The target is a Microvirgula protein annotated as adenylate kinase, possibly just one domain of it.

Target sequence: MNRLDASVVAVNCEASLALVEVELDNGTRLTAMMAGGAGAFVPGARVTAGFKSAEVSLAKGALGRISLRNRLVATIDSLDLGRLMARVTLDCDGHKIVSLITARAASDLELAPGDAVTALIKANELSLWIEAGDGPC

The starting design is an 88-residue helical minibinder: SNALAEEFLRQFKEKYGIELPPEFERRAMRLVKQYFGGKITLDEVNRKLRELAKRFREEAPEEKQDLYLFLGVMLPDDLVHFVMELNQ

The two are predicted to dock like this:
């Protein structure tokens, strides 16, 4: 699982649903959507933001209008191309991010080391962890 | 600790509907048991799982090389998730 250190900046709860906004050390804002368990997330709390390699989409070039909330500017460090799958290792502000995509997607985008890409993660595929505490939700 | 390692790999195989090659599974189980037994850290077990998958892929027939590429990514990913869920 990819893991980034962050701080909680906002929490919006409705019943058992929550949107938790966090900020990375470089100022990048990420959003996690969760059902239940949001109570420990208060502004200023230190968290780990986690997301699976298979949930990292890649875009090359200008982004149109898209619903994906989490967007990380990255450079491709390496590409390990299989017959069906490709493991793409990215550098995101000195942090290693791994994306697992299809080999066809890697070929169609003409991915290569040194390419600038955007890593895209849906809010519902971003997980947050902190030390346990009582939850407002 | 042996029970947690066995449960993790059982859940992993069920989640993807796959069987692991027997020699790979035995070595991966040994590594995951070392983690839950407190002998190595989470970062260490995941590094060793990636290295294990890489070694098996290098010697695998071509039709199994993508399986080991998948295992080298997804085993470490899912182990972190399993551990983090236990700590909630």
């Amino acid at each position: 699982m990819n893991r980034l250190d962050a701080s909680v900046v906002a929490v919006n709860c409705e019943a058992s649903l929550a949107l938790v906004e966090v900020e990375l050390d470089n100022g990048t804002r990420l959003t996690a959507m969760m059902a239940g368990g949001a109570g420990a997330f208060v502004p200023g709390a230190r968290v780990t933001a986690g997301f699976k390699s298979a949930e990292v989409s890649l875009a090359k070039g200008a982004l149109g209008r898209i619903s994906l909330r989490n967007r990380l500017v990255a450079t491709i460090d390496s590409l390990d191309l299989g017959r069906l799958m490709a493991r793409v290792t990215l550098d995101c502000d000195g942090h290693k991010i791994v994306s697992l995509i299809t080999a066809r997607a890697a070929s169609d985008l003409e991915l290569a080391p040194g390419d600038a890409v955007t890593a895209l993660i849906k809010a519902n595929e971003l997980s947050l962890w902190i030390e346990a505490g009582d939850g407002p939700c | 600790s042996n029970a947690l390692a066995e449960e993790f790999l059982r859940q992993f195989k069920e989640k993807y509907g796959i069987e692991l090659p027997p020699e790979f599974e035995r070595r991966a189980m040994r590594l995951v048991k070392q983690y839950f037994g407190g002998k190595i850290t989470l970062d260490e077990v995941n590094r060793k799982l990636r290295e294990l998958a890489k070694r098996f892929r290098e010697e695998a027939p071509e039709e199994k090389q993508d399986l080991y590429l998948f295992l080298g990514v997804m085993l470490p990913d899912d182990l972190v998730h399993f551990v983090m869920e236990l700590n909630q």

The site on the target mixes nonpolar side chains (Met1, Met85, Leu100, Trp129) with charged ones (Arg3, Lys52, Asp80, Arg83, Arg87). The binder meets it mainly through its fourth helix. All structures and binding effects here come from computation, not measurement. Each variant makes one replacement in the template, the best design so far.

Problem. Tell me if V80L compromises predicted binding.

Solution. Yes, predicted binding is compromised, and the template keeps valine. Binder Val80, on the fourth helix, rests against the target's Met1 and Arg3. Leucine reaches the same residues and gains no new partner, which suggests that its longer, differently branched side chain fits less comfortably.

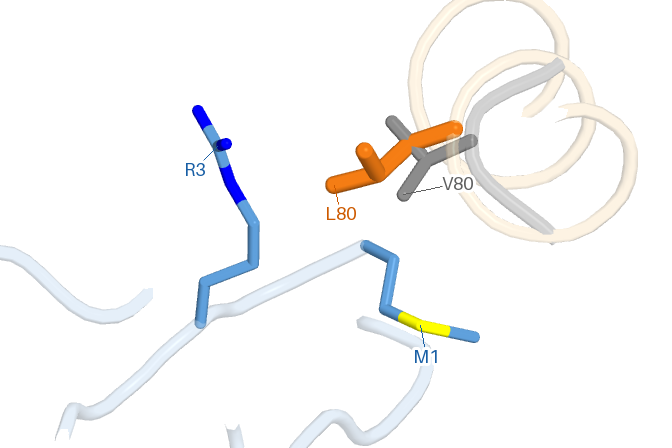
V80L, with the old side chain in gray, the new one in orange and target Met1 and Arg3 in blue. In every panel, a dashed line is a polar contact in that particular model; the discussion ignores those that don't recur across predictions.

Problem. Will the target be bound less tightly after L42E?

Solution. Yes, less tightly in the prediction, so the replacement is dropped. Leu42, on the binder's third helix, only grazes target Arg3. Glutamate forms a salt bridge with that arginine, but neighbouring binder Asp43 loses its own. The new acid seems merely to displace an existing partner, at the cost of a hydrophobic side chain.

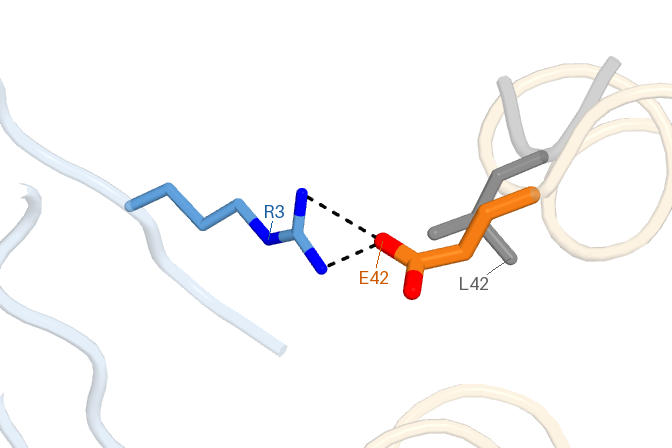
L42E beside target Arg3.

Problem. What would you expect if E62M were applied to the binder?

Solution. Expect roughly unchanged binding, with no change of template. Binder Glu62, on the fourth helix, lies against target Arg83 and pairs with its charge. Methionine keeps the packing without the salt bridge, so that bridge appears to contribute little.

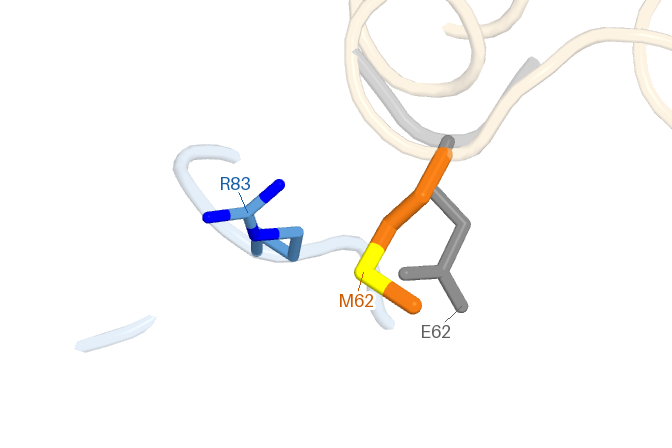
E62M beside target Arg83.

Problem. Tell me if L69F compromises modelled binding.

Solution. No, modelled binding is about the same, and leucine stays. On the binder's fourth helix, Leu69 touches target Asp80, while phenylalanine also reaches Gly82, Met85, Ala86, Arg87 and Leu100. However, binder Asp66 trades its hydrogen bonds to the target backbone for a salt bridge with Arg83, and binder Arg50 meets the like charge of target Arg87. Gains and losses plausibly cancel.

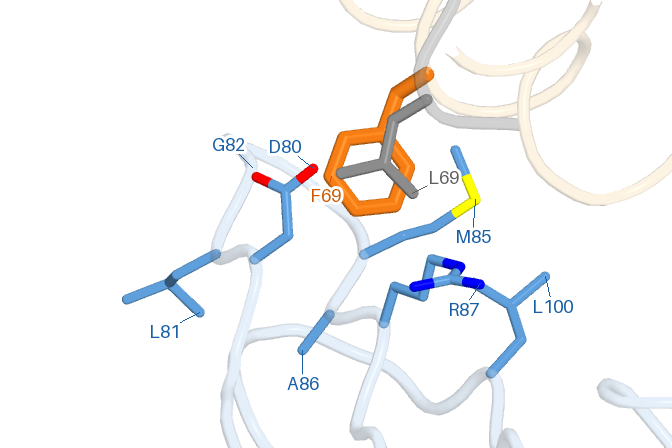
L69F among target Asp80, Gly82, Met85, Ala86, Arg87 and Leu100.

Problem. Will the target be bound less tightly after V73I?

Solution. Yes, the computed hold is looser, so valine remains. Binder Val73, on the fourth helix, nestles against target Arg87 and Leu100. Isoleucine keeps these partners, and binder Asp77 gains contact with target Lys52. The contacts do not explain the loss, though the added methyl group may crowd a snug spot.

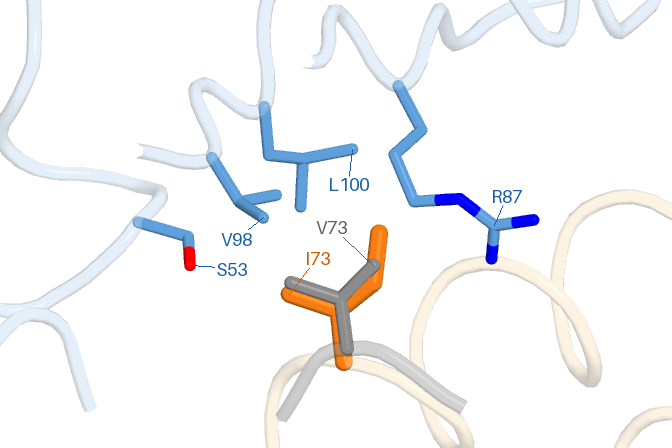
V73I near target Ser53, Arg87, Val98 and Leu100.

Problem. What would you expect if the binder carried D77T?

Solution. Expect much weaker binding, and the variant is discarded. From the fourth helix, binder Asp77 hydrogen-bonds to the backbone of target Met1 and Ser53 and to the Ser53 side chain. With threonine, the binder cannot be placed reliably on the target. A neutral side chain with less reach probably cannot reproduce the carboxylate's anchoring network.

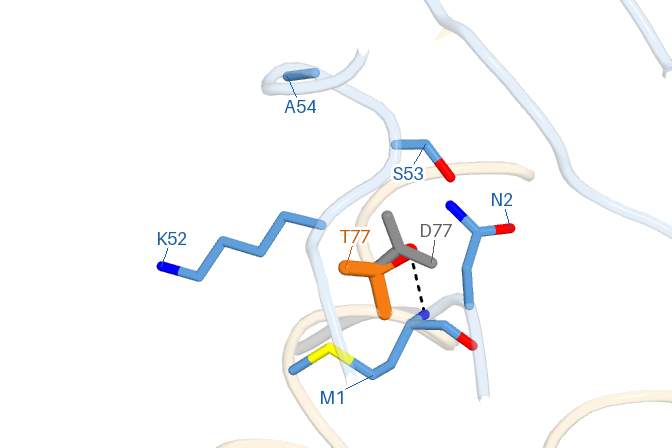
D77T near target Met1, Lys52, Ser53 and Ala54.

Problem. Tell me if V80T compromises predicted binding.

Solution. It doesn't; predicted binding strengthens, and this variant becomes the template. Binder Thr80 touches target Met1 and Arg3 just as valine does, so no new contact accounts for the gain. Unlike leucine, threonine preserves valine's size and branching, and its hydroxyl may better suit the polar surroundings of an arginine and the chain terminus.

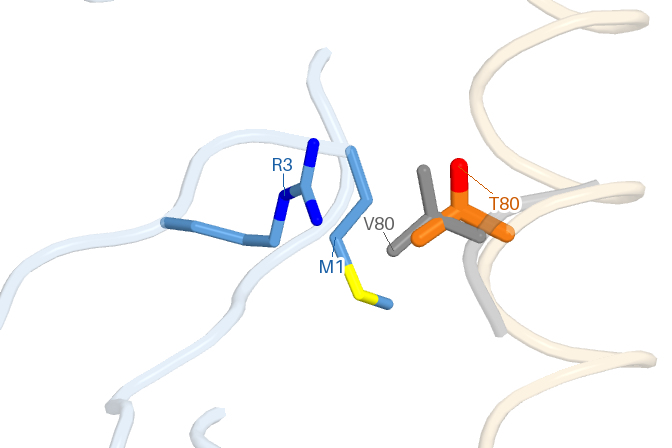
V80T beside target Met1 and Arg3.

Problem. Will the target be bound less tightly after V73L?

Solution. Yes, far less tightly by prediction, and the template retains Val73. Leucine still meets target Arg87 and Leu100, but binder Arg57 now sits near Arg87, where their positive charges may repel. Since isoleucine also loses ground, the likely lesson is that this position has little room beyond valine.

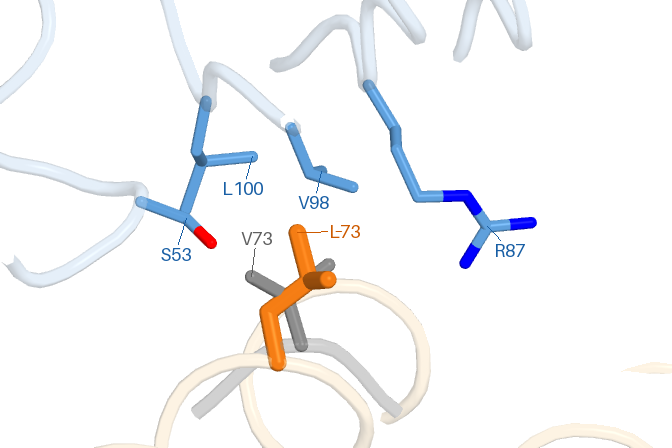
V73L near target Ser53, Arg87, Val98 and Leu100.

Problem. What would you expect if D66W were applied to the template?

Solution. Expect far weaker binding, so aspartate stays. Binder Asp66, on the fourth helix, sits against the target loop from Gly82 to Leu84 and hydrogen-bonds to the backbone of Arg83, Leu84 and Met85. The tryptophan variant yields no trustworthy bound arrangement. A small carboxylate suits backbone amides, whereas a bulky indole presumably forfeits those bonds and crowds the loop.

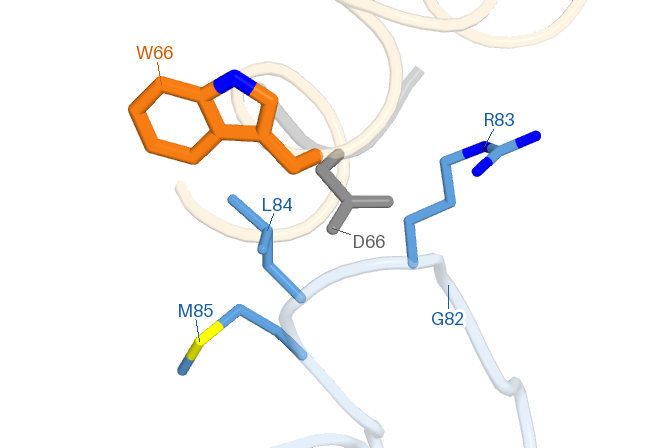
D66W beside target Gly82, Arg83, Leu84 and Met85.

Problem. Tell me if N46E compromises computed binding.

Solution. It doesn't; computed binding improves, and N46E joins V80T in the template. Asn46, on the binder's third helix, has no lasting target partner. The longer, charged glutamate hydrogen-bonds to the backbone of target Met1 and forms a salt bridge with Arg3. In contrast to L42E, binder Asp43 keeps its bridge, which may explain the difference. Elsewhere, binder Leu69 settles against target Asp80, while binder Glu62 eases off target Arg83.

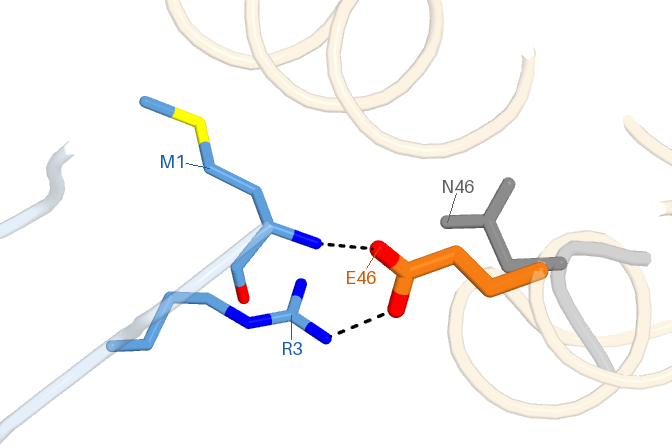
N46E beside target Met1 and Arg3.

Problem. Will the target be bound less tightly after E62P?

Solution. No, about equally tightly in the model, and the template stands. Binder Glu62 now only brushes target Arg83, as does proline. Proline often disrupts helices, but is probably tolerated here because it falls near the start of one.

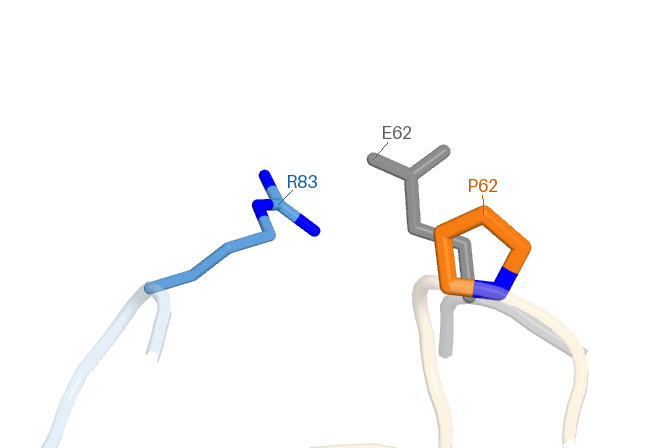
E62P beside target Arg83.

Problem. What would you expect from a binder bearing K64T?

Solution. Expect similar binding, and lysine is kept. Neither side chain at this fourth-helix position engages the target consistently. Binder Glu62 regains its salt bridge with target Arg83, again with little apparent effect.

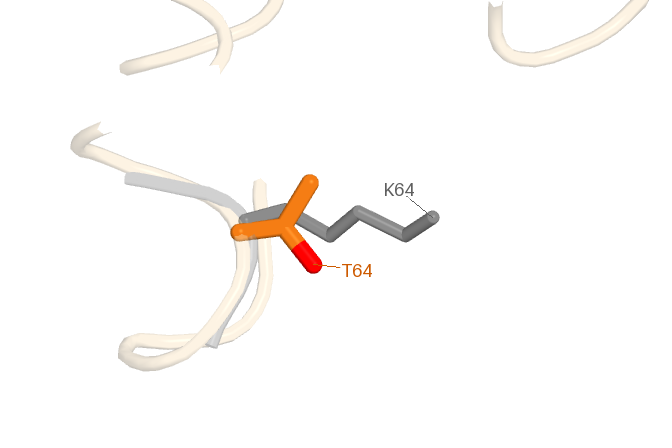
K64T, with no target residue near enough to draw.

Problem. Tell me if L31I compromises predicted binding.

Solution. No, predicted binding is intact but no better, so the template is unchanged. Leu31 lies on the binder's second helix, where neither it nor the similarly hydrophobic isoleucine maintains contact with the target.

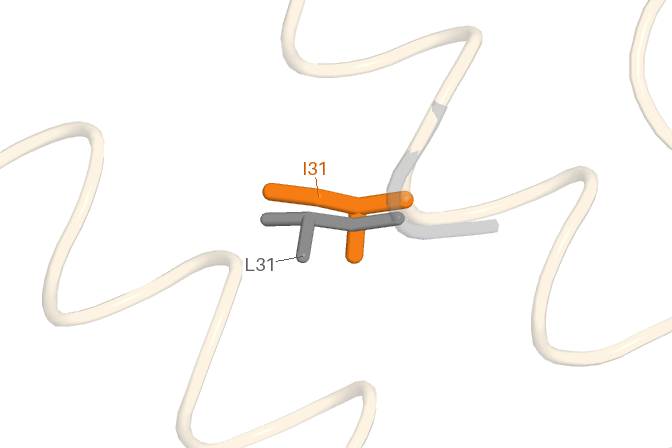
L31I, with no target residue in range.

Problem. Will the target be bound less tightly after M84I?

Solution. No, modelled affinity is about equal, and methionine stays. Binder Met84, late in the fourth helix, leans on target Trp129, and isoleucine does likewise. Binder His81 loses contact with target Met1, and binder Gln88 with Trp129, but those losses appear tolerable.

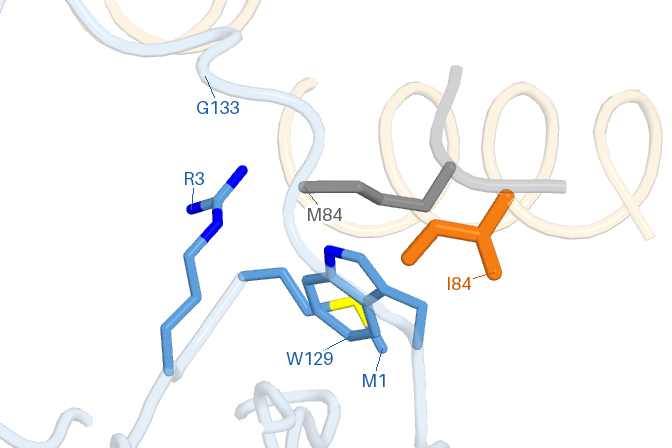
M84I near target Met1, Arg3, Trp129 and Gly133.

Problem. What would you expect if F56H were applied to the binder?

Solution. Expect roughly unchanged binding, leaving the template as it is. Neither Phe56 nor the more polar histidine, on the binder's third helix, holds a target contact, which probably explains the indifference.

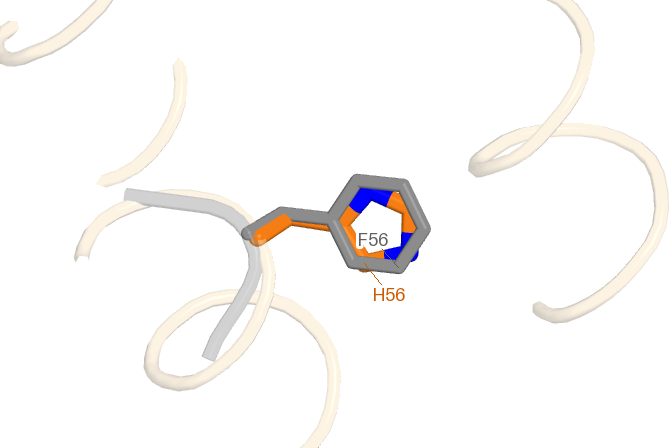
F56H, with no target residue close enough to show.

Problem. Tell me if E46M compromises computed binding.

Solution. Yes, computed binding weakens, and glutamate is retained. Methionine at binder position 46 only skims target Arg3, giving up the salt bridge and the hydrogen bond to the Met1 backbone. Binder Gln88 also loses its bond to the backbone of target Leu128, and renewed pairing of binder Glu62 with target Arg83 does not compensate. The benefit of Glu46 thus seems to come from its carboxylate rather than length alone.

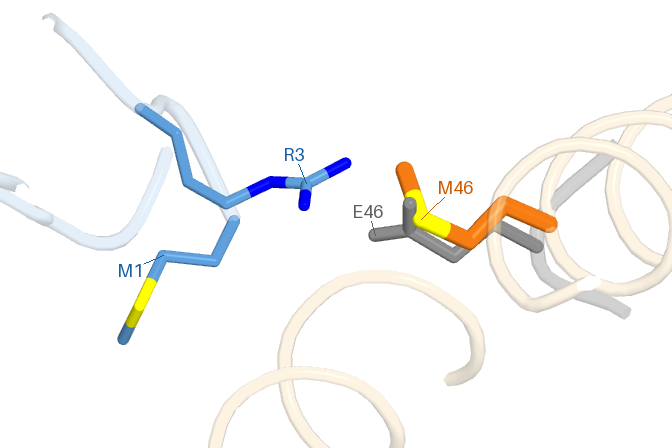
E46M beside target Met1 and Arg3.

Problem. Will the target be bound less tightly after L20I?

Solution. No, about equally tightly by prediction, and leucine remains. Position 20 sits in a binder loop, with no persistent target partner for either side chain. Binder Glu62 gains its bridge to target Arg83 and binder Leu69 leaves target Asp80, with little net effect.

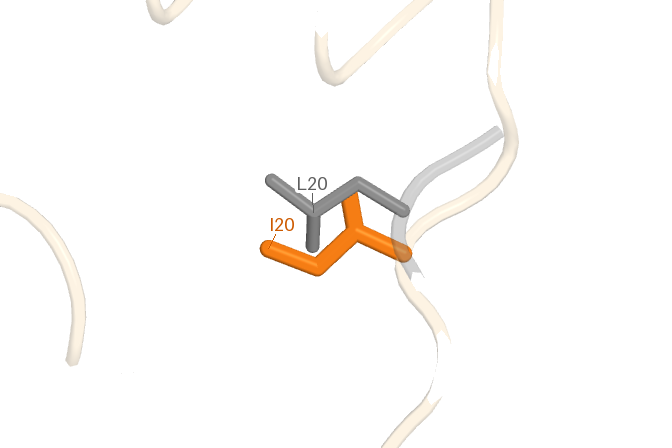
L20I, with no target residue near enough to draw.

The best design overall is V80T+N46E: SNALAEEFLRQFKEKYGIELPPEFERRAMRLVKQYFGGKITLDEVERKLRELAKRFREEAPEEKQDLYLFLGVMLPDDLTHFVMELNQ

It is predicted to bind far better than the starting design, and its interface is modelled with confidence.

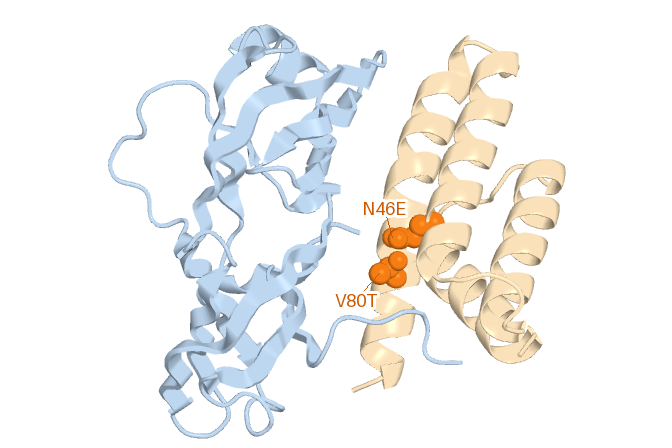
The final complex, with the target pale blue, the binder pale orange and the V80T+N46E side chains as orange spheres.

Against this target, the predictions favor well-placed carboxylates. Binder Asp66 grips the target backbone at Arg83 and Leu84, binder Asp77 holds target Met1 and Ser53, and binder Asp43 and Glu46 share target Arg3. They also favor compact, branched side chains: binder Val73 against target Arg87 and Leu100, and binder Thr80 against target Met1 and Arg3. At binder position 84, either methionine or isoleucine serves against target Trp129.

The predictions argue against enlarging binder positions 73 and 80, removing the acids at 46, 66 and 77, or adding an acid at 42 that displaces an existing salt bridge. Extra bulk at 69, the replacements at 62 and those away from the interface offer no clear predicted gain.